# Designing a minibinder against a Methylobacterium substrate-binding protein

The target is the substrate-binding protein of a branched-chain amino acid transport system from Methylobacterium, or possibly one domain of it.

Target sequence: MARCWASRATRSRGGDFSSFMLKAQGSGAQVIALANAGSDTINAVKQAAEYGIGRSDKQVIAPLLTYITDVKSLGLTKAQDMYLTEAFYWDYDDRSRAFAEKYFAKMKRMPSASQAAVYSAVLSYLKAIEAAGTDEAGAVMGKLRTMTIDDAVIRNGKLRADGALVHDMLLLQVKKPAESKRDWDFYNVRAVLKGDDVFPKPSDACPLNAKG

Starting binder: SRLERLADALEEELEENDDRDDDEKEQLKEALEAFLASILIVNDEPGEDKPKKVAVIVEMTVVDRGGRRKPRTFLIVITYKNDDDDFEVSIERD

Every structure and outcome described here is predicted by a model; none comes from an experiment.

## Helix 2 and strand 1

The first design changes the binder by L36->I/S38->N, and predicted affinity holds level. In helix 2, N38 keeps the hydrogen bond that serine makes to target T85, as another small polar side chain might be expected to, while I36 only grazes target P207. The starting binder remains the best design so far.

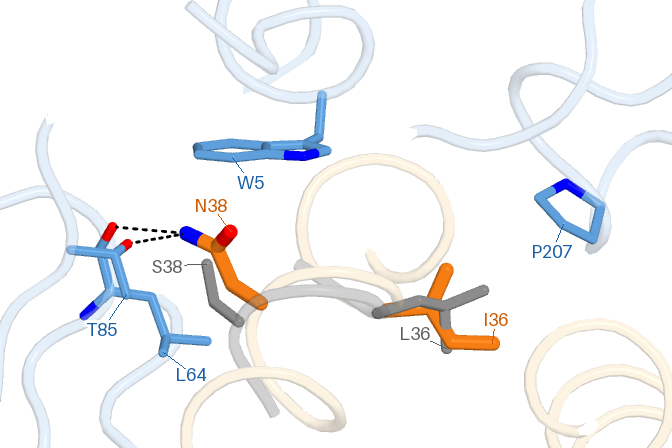
L36->I/S38->N near target W5, L64, T85 and P207, with old side chains in gray, new ones in orange and target residues in blue. Only one of the repeated predictions is pictured each time, with dashes for its possible hydrogen bonds; the text counts only contacts that most of the models share.

With E33->K/F35->L/I57->Q/E59->I, predicted affinity falls sharply. Binder strand 1 keeps its backbone hydrogen bonds to target A33 and A35, but Q57 rests on target F20 and gives up isoleucine's contacts with target F17, M21 and L34. I59 loses the hydrogen bond to target N36, and L35 retains little of phenylalanine's packing. A polar group in a hydrophobic patch is a plausible cost, though no substitution is isolated.

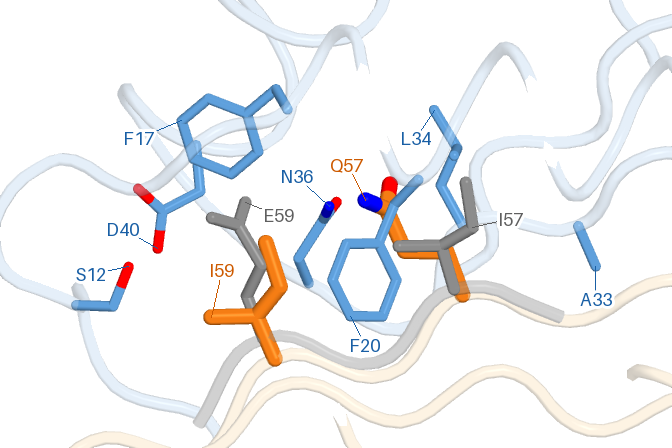
I57->Q/E59->I with target F17, F20, L34, N36 and D40.

Q27->M/A34->I/L36->V/R93->F underperforms in silico. Methionine cannot reproduce the hydrogen bond from Q27 to target R8, and the other new side chains make little or no contact. The binder also shifts, pulling helix 2 out of contact with target L65 and T85.

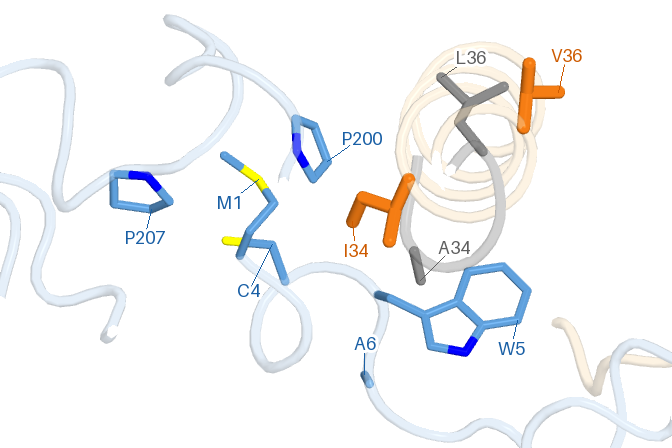
A34->I/L36->V with target W5, P200 and P207.

## The helices near target P200

D8->E/E33->Q is computed to be neutral. Binder position 8 has no lasting contact with either side chain, and position 33 trades a light touch on target A205 for one on P200.

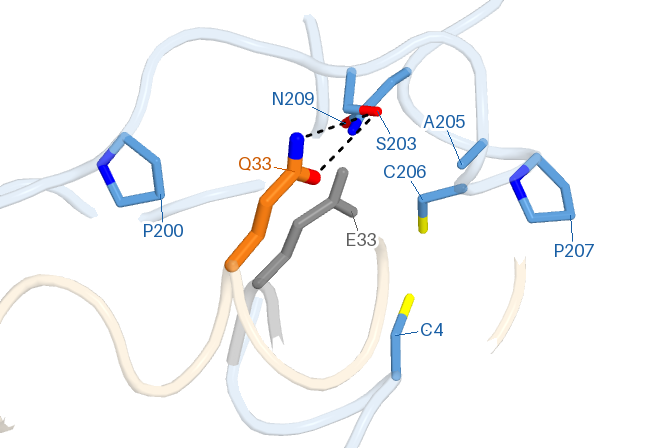
E33->Q with target P200, S203 and A205.

L3->M/E11->D leaves predicted affinity about where it is. L3 lies against target P200, whereas M3 skims target V198 and P200; position 11 stays off the interface. No substitution has yet been carried forward.

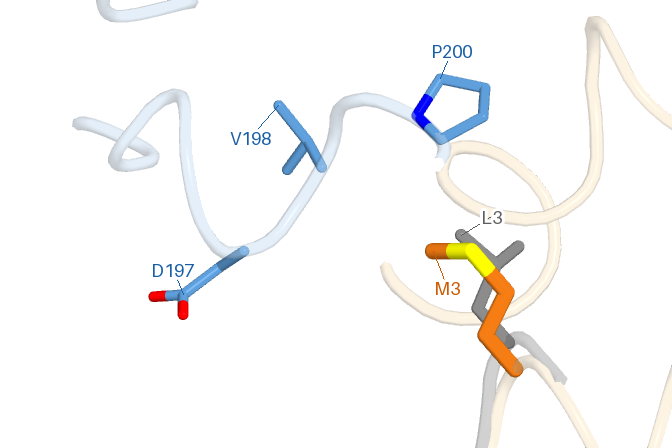
L3->M with target D197, V198 and P200.

## The binder's sheet

E4->R/A55->V is computed to be unfavorable. A55 sits against target A24 while its backbone pairs with target V31 and A33. Valine keeps these contacts and reaches target A29, but the binder shifts and loses contacts with target T85. R4 only brushes target P200, so crowding by the branched valine is a possible cause.

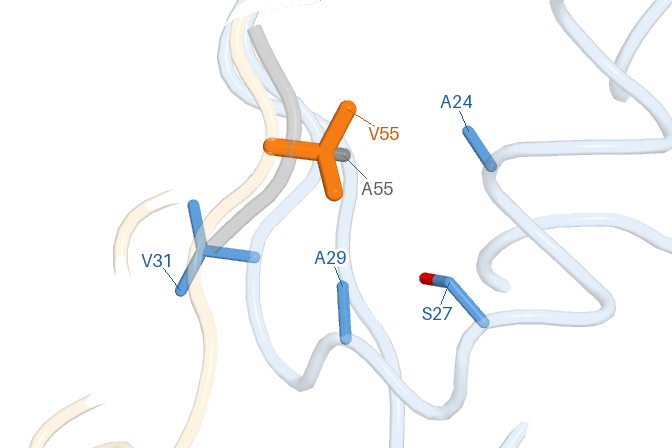
A55->V with target A24, S27, A29 and V31.

E4->R/A55->E underperforms by a wide margin in silico. The binder cannot be placed reliably, so there are no new contacts to read. Because the previous design also has R4, the further decline points to glutamate 55, presumably too large and too charged for alanine's snug site.

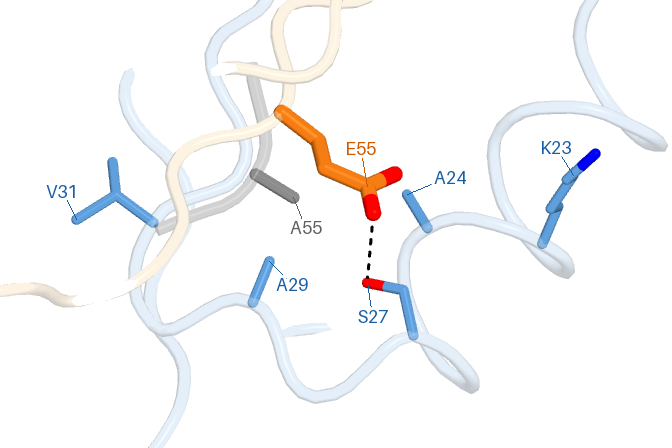
A55->E with target K23, A24, S27 and V31.

For E59->N/M60->D, predicted affinity falls steeply. N59 removes a negative charge close to target D40, but the shorter side chain loses the hydrogen bond to target N36. D60 gives up methionine's faint contacts with target R8 and R11, and the binder shifts, losing contacts with target T85. Either substitution could be responsible.

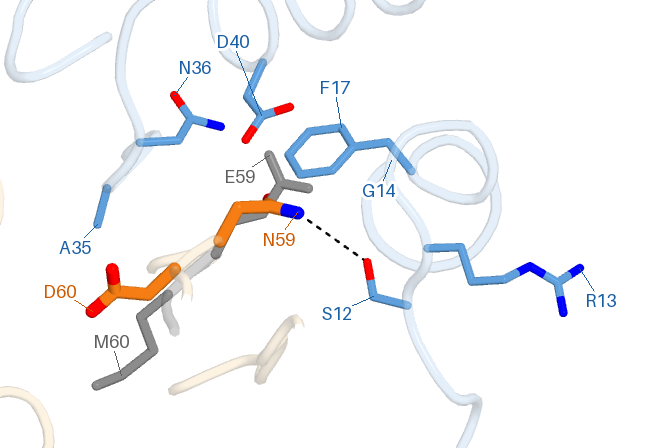
E59->N/M60->D with target R13, F17, N36 and D40.

E33->Y/I57->V underperforms in silico. Y33 gains packing against target P200, while V57 keeps target F17 and M21 and adds F20 but no longer reaches L34. The binder moves, and its I41 loses target L171. Valine may be too short to fill the patch, although the tyrosine could also contribute.

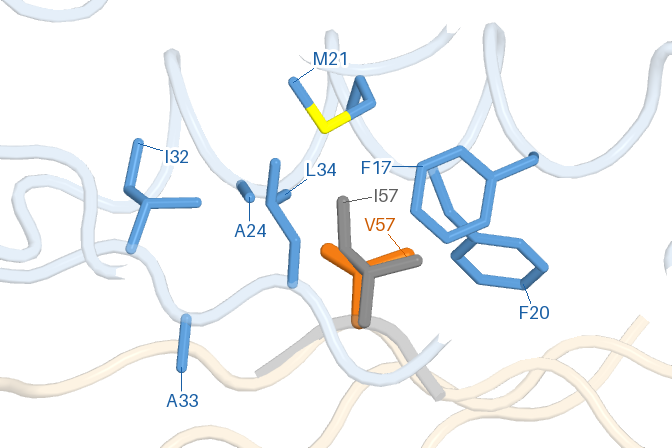
I57->V with target F17, F20, M21 and L34.

L32->V/R69->M makes no appreciable difference to predicted affinity. Neither position, in helix 2 and strand 2 respectively, has a stable target contact before or after. The hydrogen bond from binder S38 to target T85 disappears, which suggests that losing this bond alone does not explain the earlier declines.

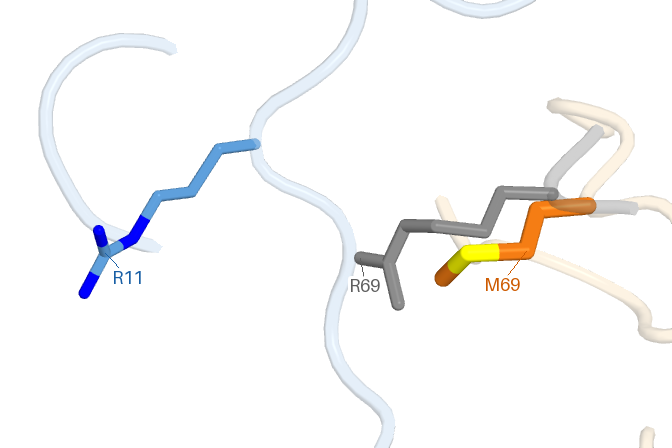
R69->M with target R11.

A7->K/V56->T/I57->Y/T73->I is computed to be unfavorable. Y57 retains isoleucine's partners and adds target F20, I73 adds target D16, T56 stays on target A33, and K7 is off the interface. The binder nevertheless shifts, and its F35, E59 and D94 lose contacts. The bulky tyrosine may be hard to accommodate, but its effect is not isolated. The starting binder is still the best design so far.

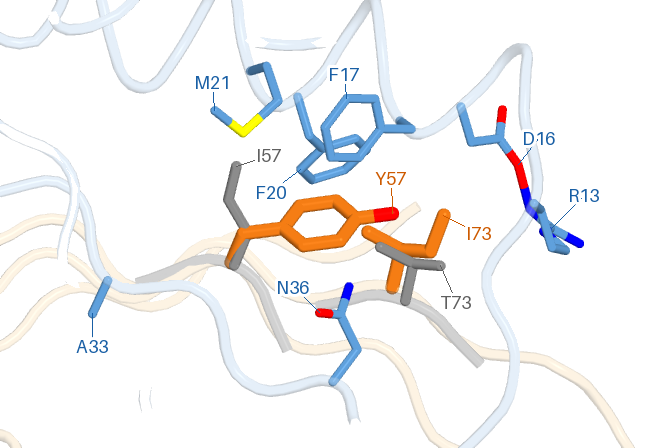
I57->Y/T73->I with target D16, F17, F20 and M21.

## Along the face of helix 2

With A34->G/F35->L, predicted affinity rises. F35 lies against target A35, L64 and L65, whereas L35 meets target W5 and L64; G34 makes only a glancing contact. Binder T61 also gains a hydrogen bond to target T10. Smaller residues may let the helix settle beside target W5, but L35 also appears in an earlier, strongly unfavorable design, so the credit belongs to the pair. Both substitutions are carried forward.

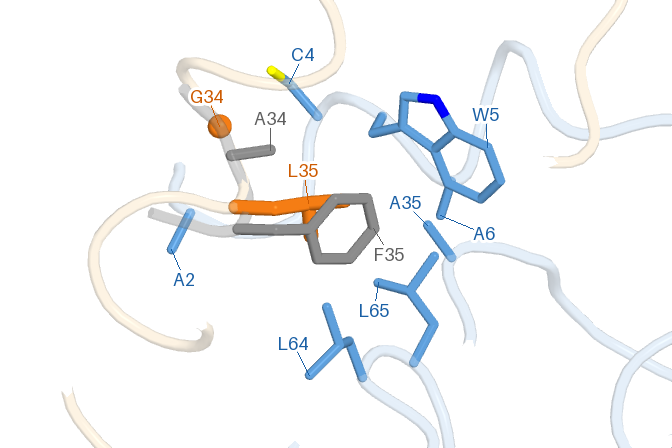
A34->G/F35->L with target W5, A35, L64 and L65.

Added to that design, E30->H/E92->L is computed to be strongly unfavorable. Binder E30 forms a salt bridge with target R8, and E92 in strand 3 forms another with target K23. Neither survives: H30 makes only marginal contacts, and L92 leans on target K23 while losing F20. The missing charge pairs are a likely cause.

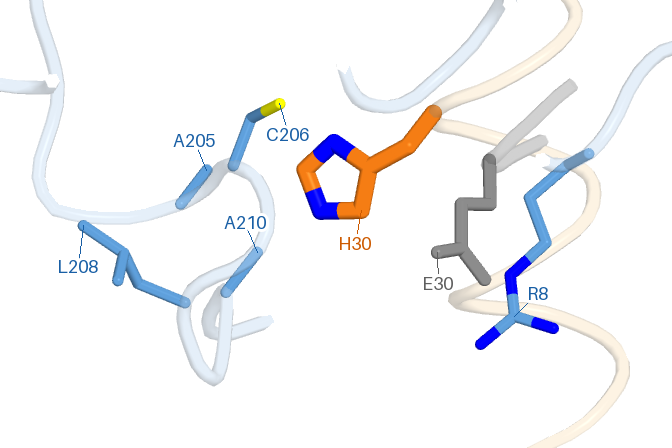
E30->H with target R8, C206 and L208.

Predicted affinity falls with E30->D/F74->L. Aspartate preserves the charge but loses the salt bridge to target R8, probably because it is a carbon shorter. Binder L35 also loses target L64, while position 74 remains at the fringe of target F20.

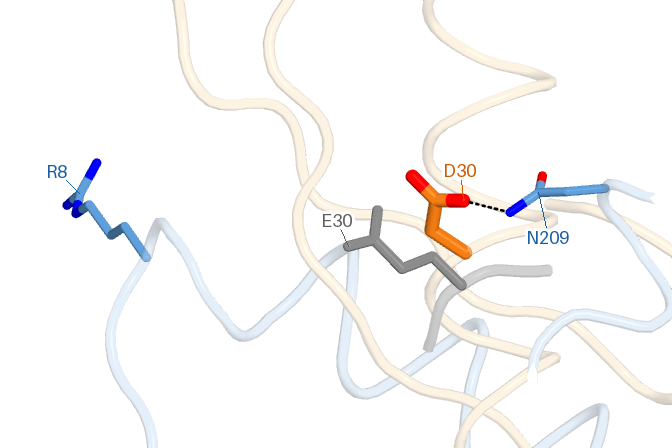
E30->D with target R8 and N209.

S38->F/V42->L underperforms in silico. F38 replaces the hydrogen bond to target T85 with nonpolar contact against target T85 and V198, and L42 adds target Y83 to valine's partners. Elsewhere, binder V58 loses target W5 and binder T61 loses its packing against target T10. The extra hydrophobic bulk may disturb the wider fit.

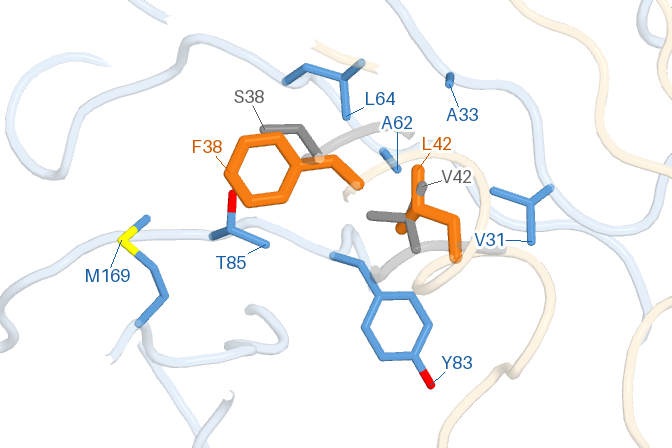
S38->F/V42->L with target V31, A62, Y83 and T85.

A37->G/V77->L outperforms the best design so far in silico. G37 gives up most of alanine's contact with target V198, but binder L3 now meets target V198 and F199. In strand 2, L77 reaches target S27, where valine has no stable contact. Both the room left by glycine and the reach of leucine may help, and both substitutions are kept.

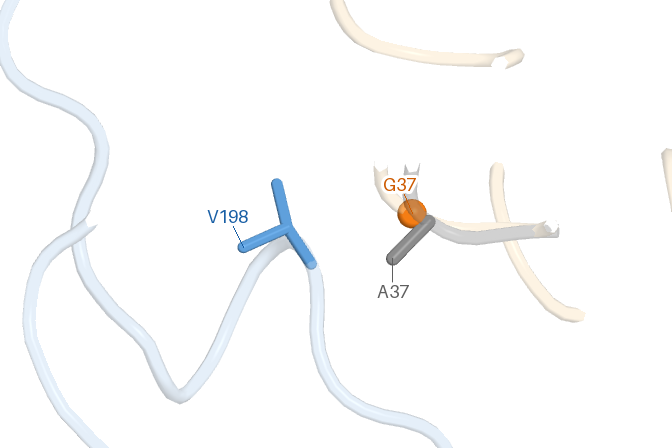
A37->G with target V198.

E33->R/S38->R/P46->A/P51->E is computed to be favorable. E33, by now lying against target C4, C206 and P207, gives way to an arginine that meets target P200 and S203 and hydrogen-bonds to the backbone of target K201. R38 keeps the bond to target T85 and adds bonds to the backbone of target L64 and T85. Positions 46 and 51 remain peripheral. Arginine's long reach toward backbone carbonyls plausibly explains the gain, though no substitution is tested alone. All four are carried forward.

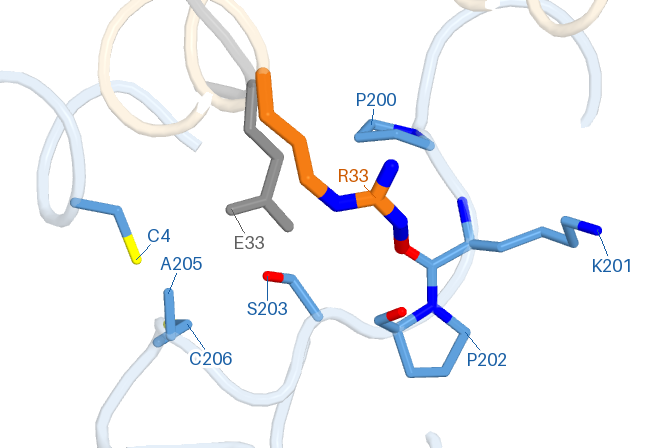
E33->R with target P200, K201, S203 and C206.

## Strand 1 beside target N36

D19->K/E59->Q performs about equally in silico and is not kept. Loop position 19 stays clear of the target. Q59 retains the hydrogen bond to target N36 and removes the like charge near target D40, which suggests that this repulsion costs little.

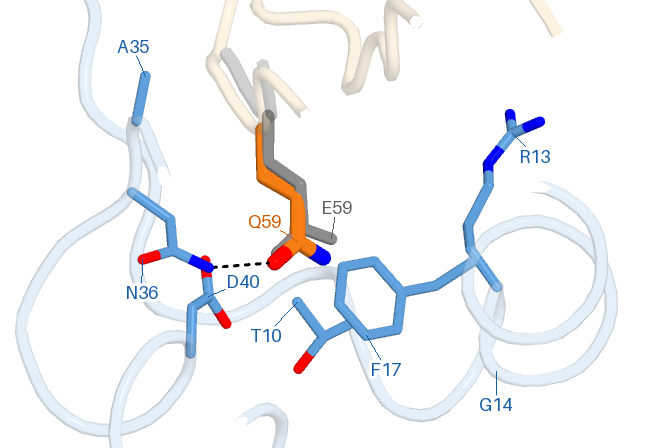
E59->Q with target F17, N36 and D40.

## The whole interface

The best design overall carries E33->R/A34->G/F35->L/A37->G/S38->R/P46->A/P51->E/V77->L. It far outperforms the starting binder in silico, and its interface is predicted with confidence.

Final binder: SRLERLADALEEELEENDDRDDDEKEQLKEALRGLLGRILIVNDEAGEDKEKKVAVIVEMTVVDRGGRRKPRTFLILITYKNDDDDFEVSIERD

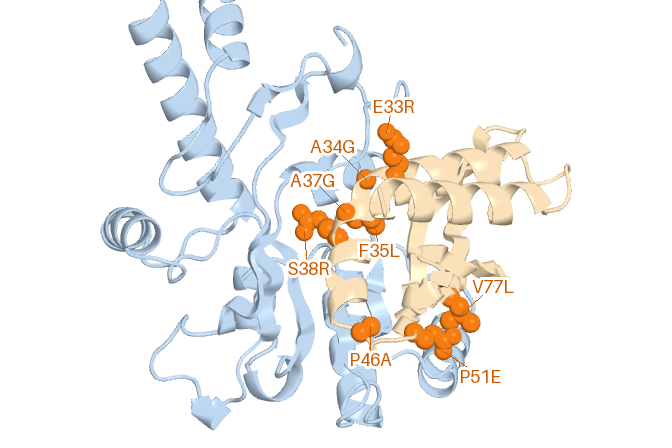
The final complex, with the target in pale blue, the binder in pale orange and the side chains that differ from the start as orange spheres.

The predictions favor a binder whose strand 1, from K53 to E59, pairs backbone to backbone with target Q30 to A35. Along it, they favor a small alanine at 55, isoleucine at 57 for the hydrophobic patch around target F17, M21 and L34, and glutamate or glutamine at 59 to bond with target N36. On the neighboring strands, binder T73, L75 and E92 cover target F20, with E92 also pairing with target K23 and L77 reaching target S27.

On helix 2, the favored combination is glycine at 34 and 37, leucine at 35 against target W5 and L64, and arginines at 33 and 38 that bond to the target backbone. Binder I41 and V42, together with L3 in helix 1, supply further hydrophobic contact.

The changes to avoid, inferred from designs with several substitutions each, are larger residues at 55; polar, shorter or aromatic residues at 57; residues at 59 that lose the bond to target N36; and added hydrophobic bulk at 38 and 42 together. The predictions also favor keeping the glutamates at 30 and 92, although in the final design E30 lies against target A205 and no longer pairs with target R8.